One tyrosine stands out on this target: three neighboring side chains of the starting binder crowd around it. It belongs to a DUF2203 domain-containing protein from Phycisphaerae, and the binder is a 74-residue minibinder. Every structure and verdict below came out of a computer; nothing has been tested at the bench.

Target sequence: MDAFETASLSGLSSVAGRKLFSLAEANRALILVRRVTADMVQAYTHLRQLHDLCRMLESKGRVNEAKKNRQAYTVINERLADLNEELEKIGCEIKDYHLGLVDFPSLFNGKEIFLCWKLGEEQIDHWHAVDEGYTGRRPIADLYHPA
Starting binder: MSEELRKRLEELKEEVKEKAAKKIEELEAKGSAMSSKERIRYQFLKDIKNRAAALEVDEASQDELFVFMSFVQQ

The two are predicted to dock like this:
């Protein structure tokens, strides 16, 4: 508990200059983060569909239809960028727009880690090393009971 | 489908994968310095690379490969 107990992390920054979260702080942030992330996943799905439709219409010479879809694409791309900035203000980052994976920079026993959350999970229960991603995520319990 | 068309489409598929991979590497070198729009493009490029790699080349896939190439050339 002491390695994540986090009064001592206040004011510390990750190597990338972002806030370091305790587990408790990251779980509190999920109230807002889960709603922002859900919007991002939905918007990204729509963005991809519009891009594919726009390019398909262009390839078939249906330029006016493509133009309308390109305009919608631009609006959604700007919305996604705004949502990214909301997460940045909180101090976390989406790492996968399909799954809604969000990393929170954190520290365990002096070593930087990412606390890892996926849209749909009730709380943050996983972590991974800075140089790993979703496929390398492990339960937080493993930090206290290494194999 | 003719053997000539199949060969051309296989070359296009490999070119899409190569160009996507190059752009992905450029963005990965930026790491946390990527802008918000660059992070969205990064995910899109990874999606395209994966979709191209999984694509079975046939006449129906021709349009999809052109869509992929158009994006990776931006």
């Amino acid at each position: 508990m002491d390695a994540f107990e986090t009064a001592s992390l206040s004011g510390l920054s990750s190597v990338a200059g972002r806030k370091l979260f305790s587990l408790a702080e990251a779980n509190r942030a999920l109230i807002l983060v889960r709603r922002v992330t859900a919007d991002m996943v939905q918007a990204y799905t729509h963005l991809r569909q519009l891009h594919d439709l726009c390019r398909m219409l262009e390839s078939k010479g249906r330029v006016n239809e493509a133009k309308k879809n390109r305009q919608a694409y631009t609006v959604i791309n700007e919305r996604l960028a705004d949502l990214n900035e909301e997460l940045e203000k909180i101090g976390c980052e989406i790492k996968d727009y399909h799954l809604g994976l969000v990393d929170f920079p954190s520290l365990f026993n002096g070593k930087e880690i990412f606390l890892c959350w996926k849209l749909g999970e009730e709380q943050i229960d996983h972590w991974h090393a800075v140089d790993e991603g979703y496929t390398g995520r492990r339960p937080i319990a493993d930090l206290y009971h290494p194999a | 489908m003719s053997e000539e068309l199949r060969k051309r489409l296989e070359e296009l598929k490999e070119e899409v994968k190569e160009k996507a991979a190059k752009k992905i590497e450029e963005l990965e070198a930026k790491g946390s310095a990527m802008s918000s729009k660059e992070r969205i493009r990064y995910q899109f490029l990874k999606d395209i690379k994966n979709r191209a790699a999984a694509l079975e080349v046939d006449e129906a896939s021709q349009d999809e490969l052109f869509v992929f190439m158009s994006f990776v050339q931006q």

The tyrosine is target Y44, and the binder residues around it are Q43, F44 and D47, all on the binder's helix 2. Further along that helix's footprint, binder I40 sat on target L80, A81 and Y97, while binder R39 paired with the acidic target residues E88 and E93. Binder helix 3 covered the other side of the site, near target H51, R55 and S59. The target surface is therefore mixed: greasy patches, exposed rings, and both positive and negative charges. Each mutant below was built on the incumbent, the best design up to that point.

## F68E

The first mutant replaced a phenylalanine on binder helix 3 with glutamate, and it was strongly favored by the calculation. F68 had made no steady contact with the target. E68 hydrogen-bonded to target H51 and packed against target R55. The likely reason is charge: an acidic side chain suits a neighborhood containing an arginine better than an idle aromatic ring does. Nearby, binder D47 also picked up packing on target R48, and D63 moved from target M56 and K60 to S59. F68E became the incumbent.

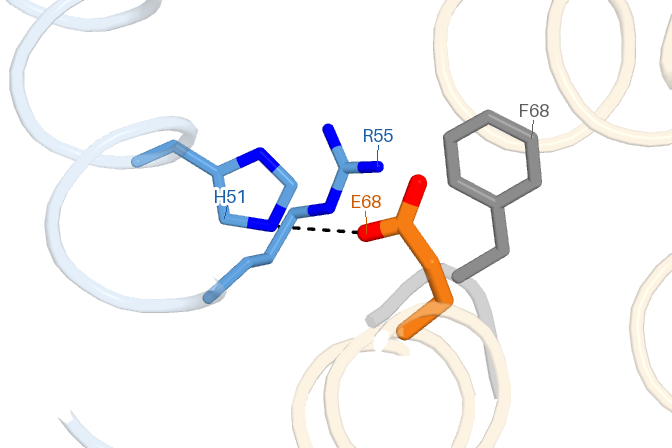
Close-up of F68E, with the old side chain in gray, the new one in orange, and target residues H51 and R55 in blue. In every panel, a dashed line is a polar contact in that particular model; some don't hold up in repeat predictions, and the text doesn't count them.

## E59P

Next came a proline in the loop between binder helices 2 and 3, in place of E59. This mutant was disfavored by the calculation, and the incumbent stayed. Neither E59 nor P59 steadily touched the target, so any effect had to be indirect. Three contacts elsewhere disappeared: binder F44 on target Y73, D47 on R48, and the hydrogen bond from E68 to H51. Proline restricts the backbone, which may have disturbed how the two helices sat, though the contacts alone cannot prove it.

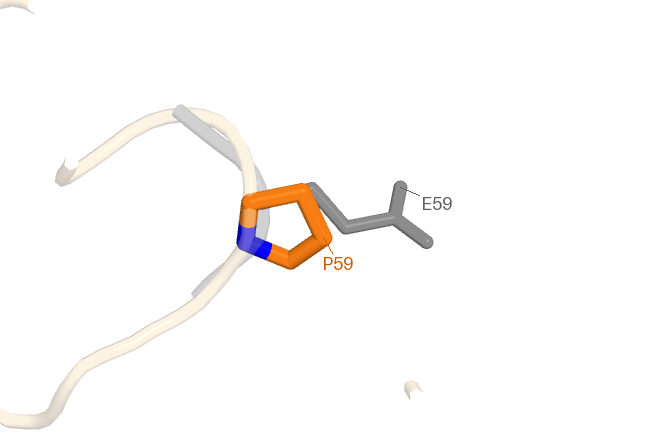
Close-up of E59P, with the old binder laid onto the new pose and no target residue close enough to be drawn.

## Q43T/E64W

This mutant paired a replacement on helix 2 with one on helix 3, and it was strongly disfavored by the calculation. In the incumbent, the Q43 side chain packed on target Y44 and Y97 and hydrogen-bonded to the backbone of Y97. E64 packed on target R55 and formed a salt bridge with it. For the mutant, the prediction settled on no trustworthy placement, so its new contacts cannot be read. Threonine is shorter than glutamine, and tryptophan lacks glutamate's charge, so either replacement could have hurt. The pair does not say which one did. The incumbent was kept.

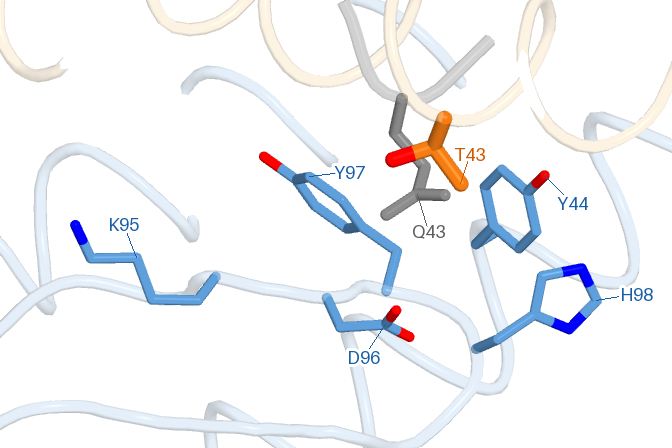
Close-up of Q43T, with target residues Y44, K95, D96, Y97 and H98.

## I40E

Here a single isoleucine in the middle of helix 2 became glutamate, a replacement strongly disfavored by the calculation. I40 had packed on target L80, A81 and Y97, a largely greasy pocket. No reliable pose emerged with E40. Because this replacement was made alone, the result belongs to position 40, and the probable cause is simple: a charged side chain is a poor match for a hydrophobic patch. The incumbent carried on unchanged.

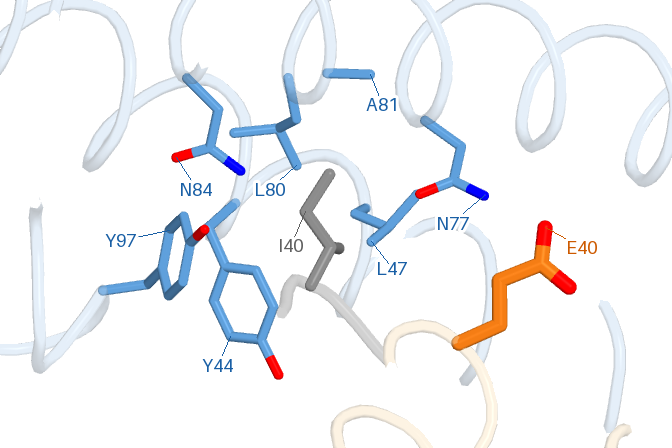
Close-up of I40E, laid onto the earlier design's pose, with target residues Y44, L47, N77, L80, A81, N84 and Y97.

## F71I

This mutant exchanged one hydrophobic residue for another near the end of helix 3. It was strongly disfavored by the calculation. Both F71 and I71 packed on target H51, so the local contact survived. The losses were on helix 2: the backbone hydrogen bond from binder S36 to target N84, and I40's packing on A81. Binder R51 also moved away from the like-charged R55, which should not have been harmful in itself. Isoleucine is smaller than phenylalanine and has no aromatic ring, so it may simply have filled the spot less well. The incumbent kept F71.

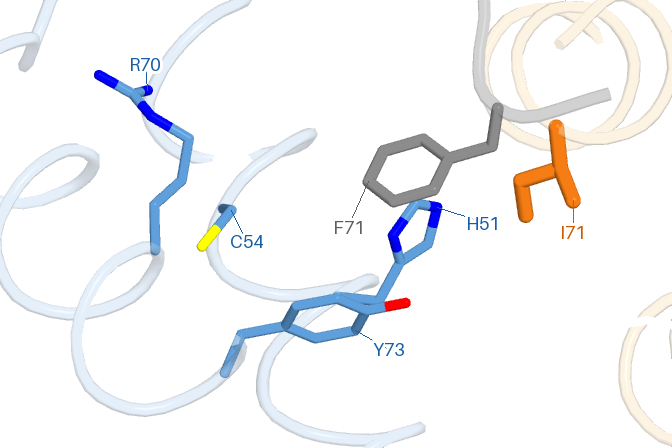
Close-up of F71I, with target residues H51, C54, R70 and Y73.

## K37E/D63E

Two charged positions changed together, one on each helix, and the mutant was disfavored by the calculation. K37 had formed a salt bridge with target E78; E37 had no steady contact with the target. D63 had packed on target S59, and E63 did the same. The lost salt bridge is the more visible change, and reversing the charge opposite an acidic residue would be expected to cost something. Still, neither replacement was tried alone, so the blame stays shared. The incumbent was not displaced.

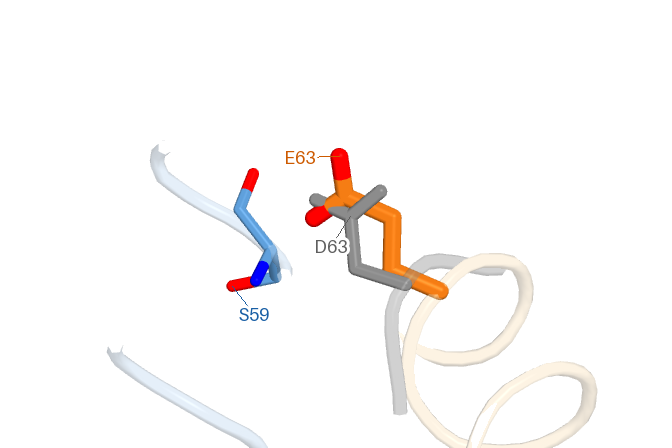
Close-up of D63E, with target residue S59.

## Q43N/E68L

Position 43 came up again, this time with asparagine, alongside leucine at position 68. The mutant was strongly disfavored by the calculation. Asparagine keeps glutamine's amide on a shorter side chain, while leucine removes the charge and polarity that E68 used with target R55 and H51. Once more the prediction gave no dependable pose, so neither N43 nor L68 can be assigned contacts. Both replacements gave up something plausible, and their effects cannot be separated here. The incumbent remained in place.

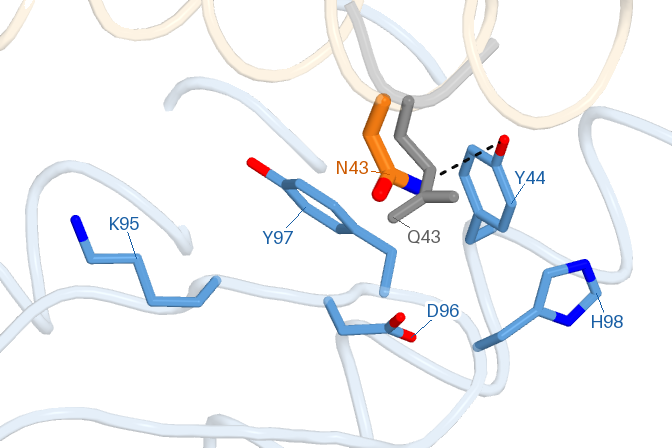
Close-up of Q43N, with target residues Y44, K95, D96, Y97 and H98.

## S36T/F44I

This mutant made two replacements on helix 2, a slightly larger residue at 36 and a smaller, nonaromatic one at 44. It was strongly favored by the calculation. T36 kept S36's packing on target A81 and N84 and its backbone hydrogen bond to N84, and added packing on E85. I44 kept its backbone hydrogen bond to target Y44 and its packing on Y44 and L47, but gave up H51 and Y73.

Other binder residues filled in: I48 now packed on target H51, and V67 on E58 and S59. Binder R51 lost its salt bridge with target D52. One reading is that a less bulky residue at 44 let its neighbors settle closer, but the two replacements came together and the credit cannot be divided. Both were carried forward in the new incumbent.

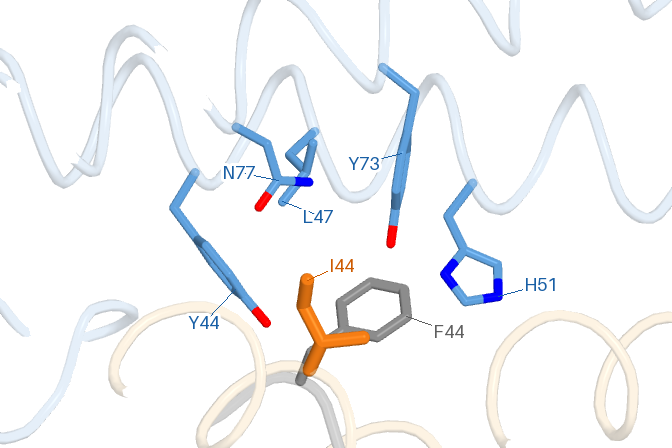
Close-up of F44I, with target residues Y44, L47, H51, Y73 and N77.

## S70D

A lone replacement on helix 3 put aspartate where serine had been, and it was strongly disfavored by the calculation. S70 had hydrogen-bonded to target R70. On charge alone, aspartate opposite arginine looks attractive, yet no convincing pose was found. The known contacts do not explain this result. The incumbent kept its serine.

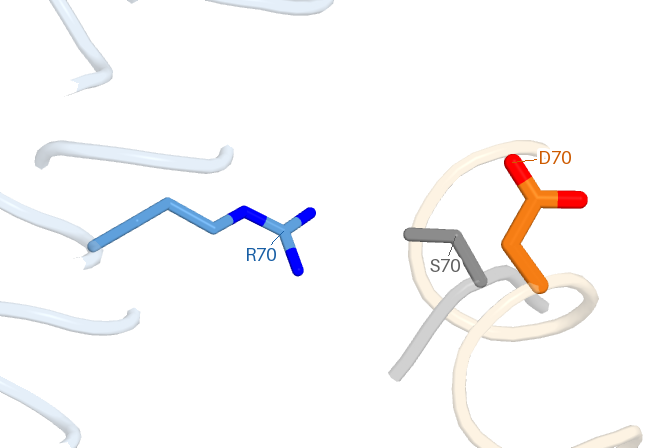
Close-up of S70D, laid onto the earlier design's pose, with target residue R70.

## F71N/Q74F

This mutant removed the aromatic ring at 71 and introduced one at 74, in the binder's final loop. The combination was strongly disfavored by the calculation. In the incumbent, F71 packed on target H51, C54, R70 and Y73, while Q74 made only glancing contact with R70 and Y73. The mutant's placement was too uncertain to interpret. Asparagine is small and polar, a weak substitute for a phenylalanine with four packing partners, but Q74F may have contributed too. The incumbent held.

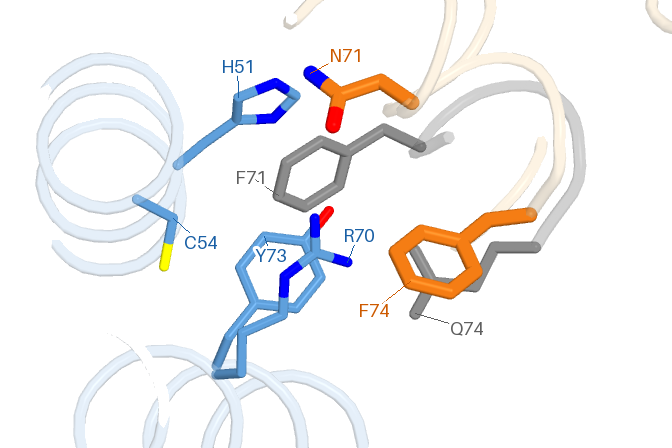
Close-up of F71N/Q74F, laid onto the earlier design's pose, with target residues H51, C54, R70 and Y73.

## R39H/D63L

Histidine replaced R39 on helix 2 and leucine replaced D63 on helix 3. The calculation strongly disfavored this mutant. R39 had formed salt bridges with target E88 and E93 and packed on E93; D63 had packed on S59. With no pose to rely on, the new contacts are unknown. Histidine is shorter than arginine and mostly uncharged at neutral pH, so weaker pairing with the two glutamates is a reasonable suspicion. The leucine cannot be cleared, however, and the incumbent stayed.

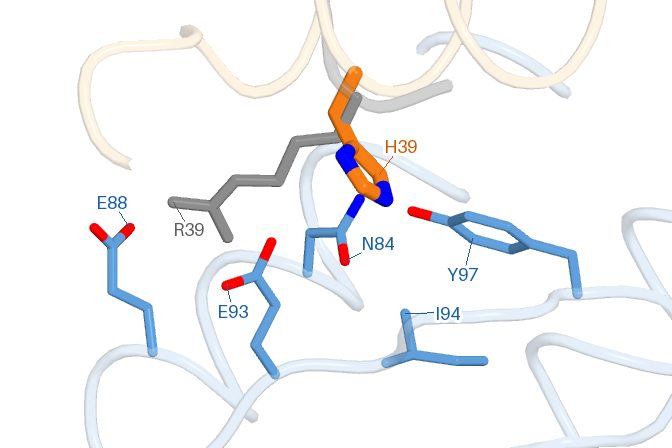
Close-up of R39H, laid onto the earlier design's pose, with target residues N84, E88, E93, I94 and Y97.

## T36I/I44L

Positions 36 and 44 were revisited together, and the mutant was neither favored nor disfavored by the calculation. I36 packed on target A81, N84 and E85 and added E88, but the backbone hydrogen bond to N84 was gone. L44 kept its backbone hydrogen bond to target Y44, while its packing moved from Y44 and L47 to Y73.

Elsewhere, binder E64 gained a salt bridge with R55, whereas I40 lost Y97, F71 lost C54, and S70 lost its hydrogen bond to R70. Gains and losses may roughly have cancelled. With no advantage shown, the incumbent kept T36 and I44.

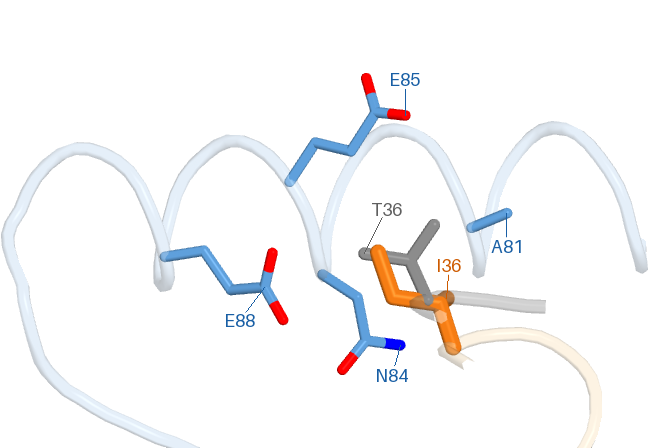
Close-up of T36I, with target residues A81, N84, E85 and E88.

## E56D/E68L

A conservative loop replacement, E56D, was joined by leucine at position 68. This mutant was strongly disfavored by the calculation. E56 had no steady target contact, while E68 now hydrogen-bonded to target H51 and both packed on and formed a salt bridge with R55. Uncharged leucine could not make that salt bridge, so E68L is the likelier culprit. It had company in both of its appearances, though, so that remains an inference. No firm pose was available, and the incumbent survived.

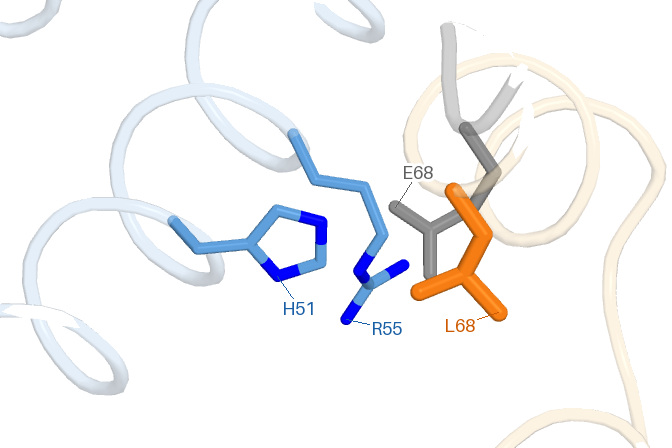
Close-up of E68L, with target residues H51 and R55.

## Q43D

This time position 43 changed alone, to aspartate, and the result was strongly disfavored by the calculation. The incumbent's Q43 still packed on target Y44 and Y97 and hydrogen-bonded to the Y97 backbone. D43 yielded no credible pose. Aspartate is both shorter and negatively charged, and the shorter reach is a trait it shares with the threonine and asparagine seen earlier. The incumbent retained glutamine.

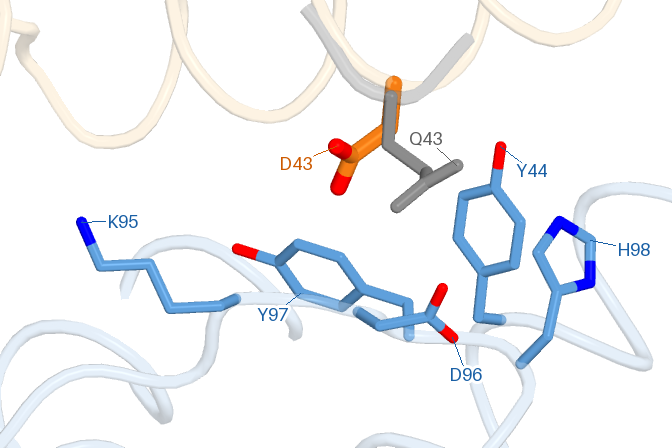
Close-up of Q43D, laid onto the earlier design's pose, with target residues Y44, K95, D96, Y97 and H98.

## Q74W

A tryptophan replaced Q74 in the end loop, with nothing else altered, and it was strongly disfavored by the calculation. Q74 had only grazed target R70 and Y73, so little contact was at stake. The bulk of tryptophan may have been hard to accommodate, but with no reliable pose the contacts do not settle the matter. The incumbent was unchanged.

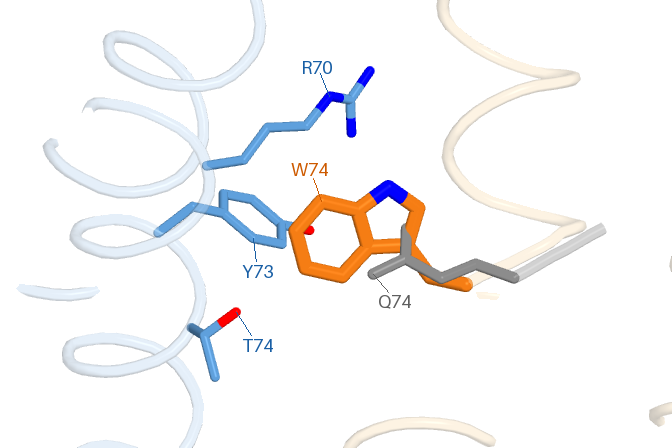
Close-up of Q74W, with target residues R70, Y73 and T74.

## F71W/Q74M

Tryptophan at 71 and methionine at 74 made up this mutant, which was strongly disfavored by the calculation. Locally it looked sound: W71 packed on the same target residues as F71 (H51, C54, R70 and Y73) and added a hydrogen bond to E58, while M74 still only skimmed R70 and Y73.

The whole pose shifted, however. Binder R39 lost its salt bridge with target E88 and gained a hydrogen bond to the backbone of I94. T36 lost its packing on E85, and its side chain, rather than its backbone, now hydrogen-bonded to N84. Tryptophan's larger size may have pushed the binder over, but the contacts do not fully account for so poor a verdict. The incumbent stood.

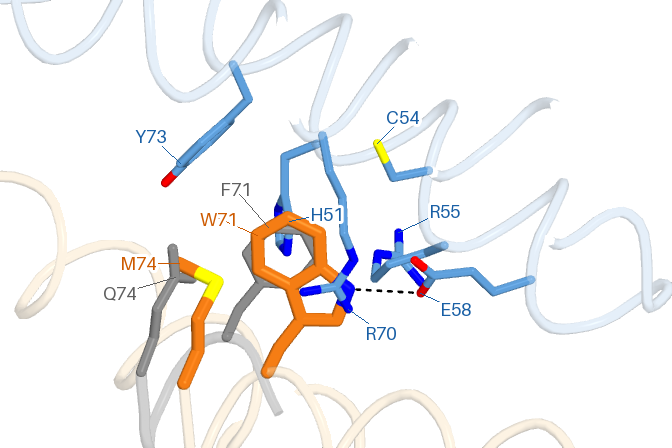
Close-up of F71W/Q74M, with target residues H51, C54, R55, E58, R70 and Y73.

## The best design

The overall best was the S36T/F44I mutant built on F68E, so it differs from the starting binder at three positions. It was strongly favored over the start by the calculation, with a confidently predicted interface.

Final binder: MSEELRKRLEELKEEVKEKAAKKIEELEAKGSAMSTKERIRYQILKDIKNRAAALEVDEASQDELFVEMSFVQQ

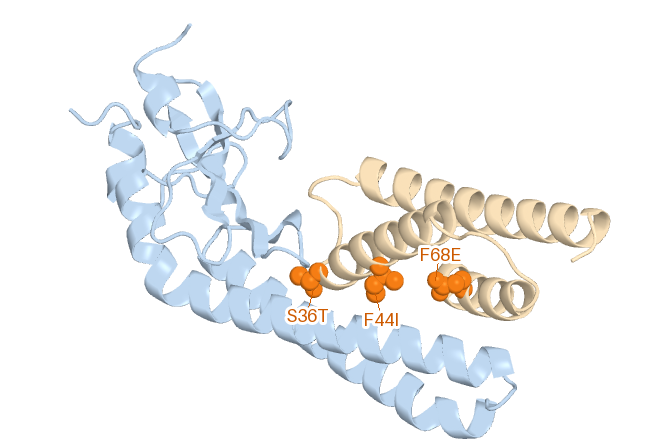
The whole final complex, with the target in pale blue, the binder in pale orange, and the side chains that differ from the start shown as orange spheres.

## What this target wants from a binder

The predictions favor a helix 2 that matches the target's patches one by one. Position 40 needs a hydrophobic side chain for target L80 and Y97; a charge there was strongly disfavored on its own. Position 43 favors glutamine, long enough to pack on Y44 and Y97 and polar enough to bond with the Y97 backbone. Aspartate failed alone in the calculation, and threonine and asparagine failed in company. Arginine at 39 suits E88 and E93, though its one replacement was never isolated. Position 36 appears to accept threonine or isoleucine, and 44 isoleucine or leucine, but both positions always changed together.

On helix 3, the predictions favor an acidic residue at 68, facing H51 and R55, and phenylalanine at 71. Isoleucine at 71 was disfavored alone, while asparagine and tryptophan were disfavored alongside changes at 74. Serine is the safer choice at 70, even though aspartate looks sensible on paper.

What to avoid, on this evidence, is charge in the greasy patch, shortened side chains at 43, proline at 59, and tryptophan at 74. A good local contact is also no guarantee: W71 kept every partner F71 had, and the mutant carrying it was still predicted to be much worse.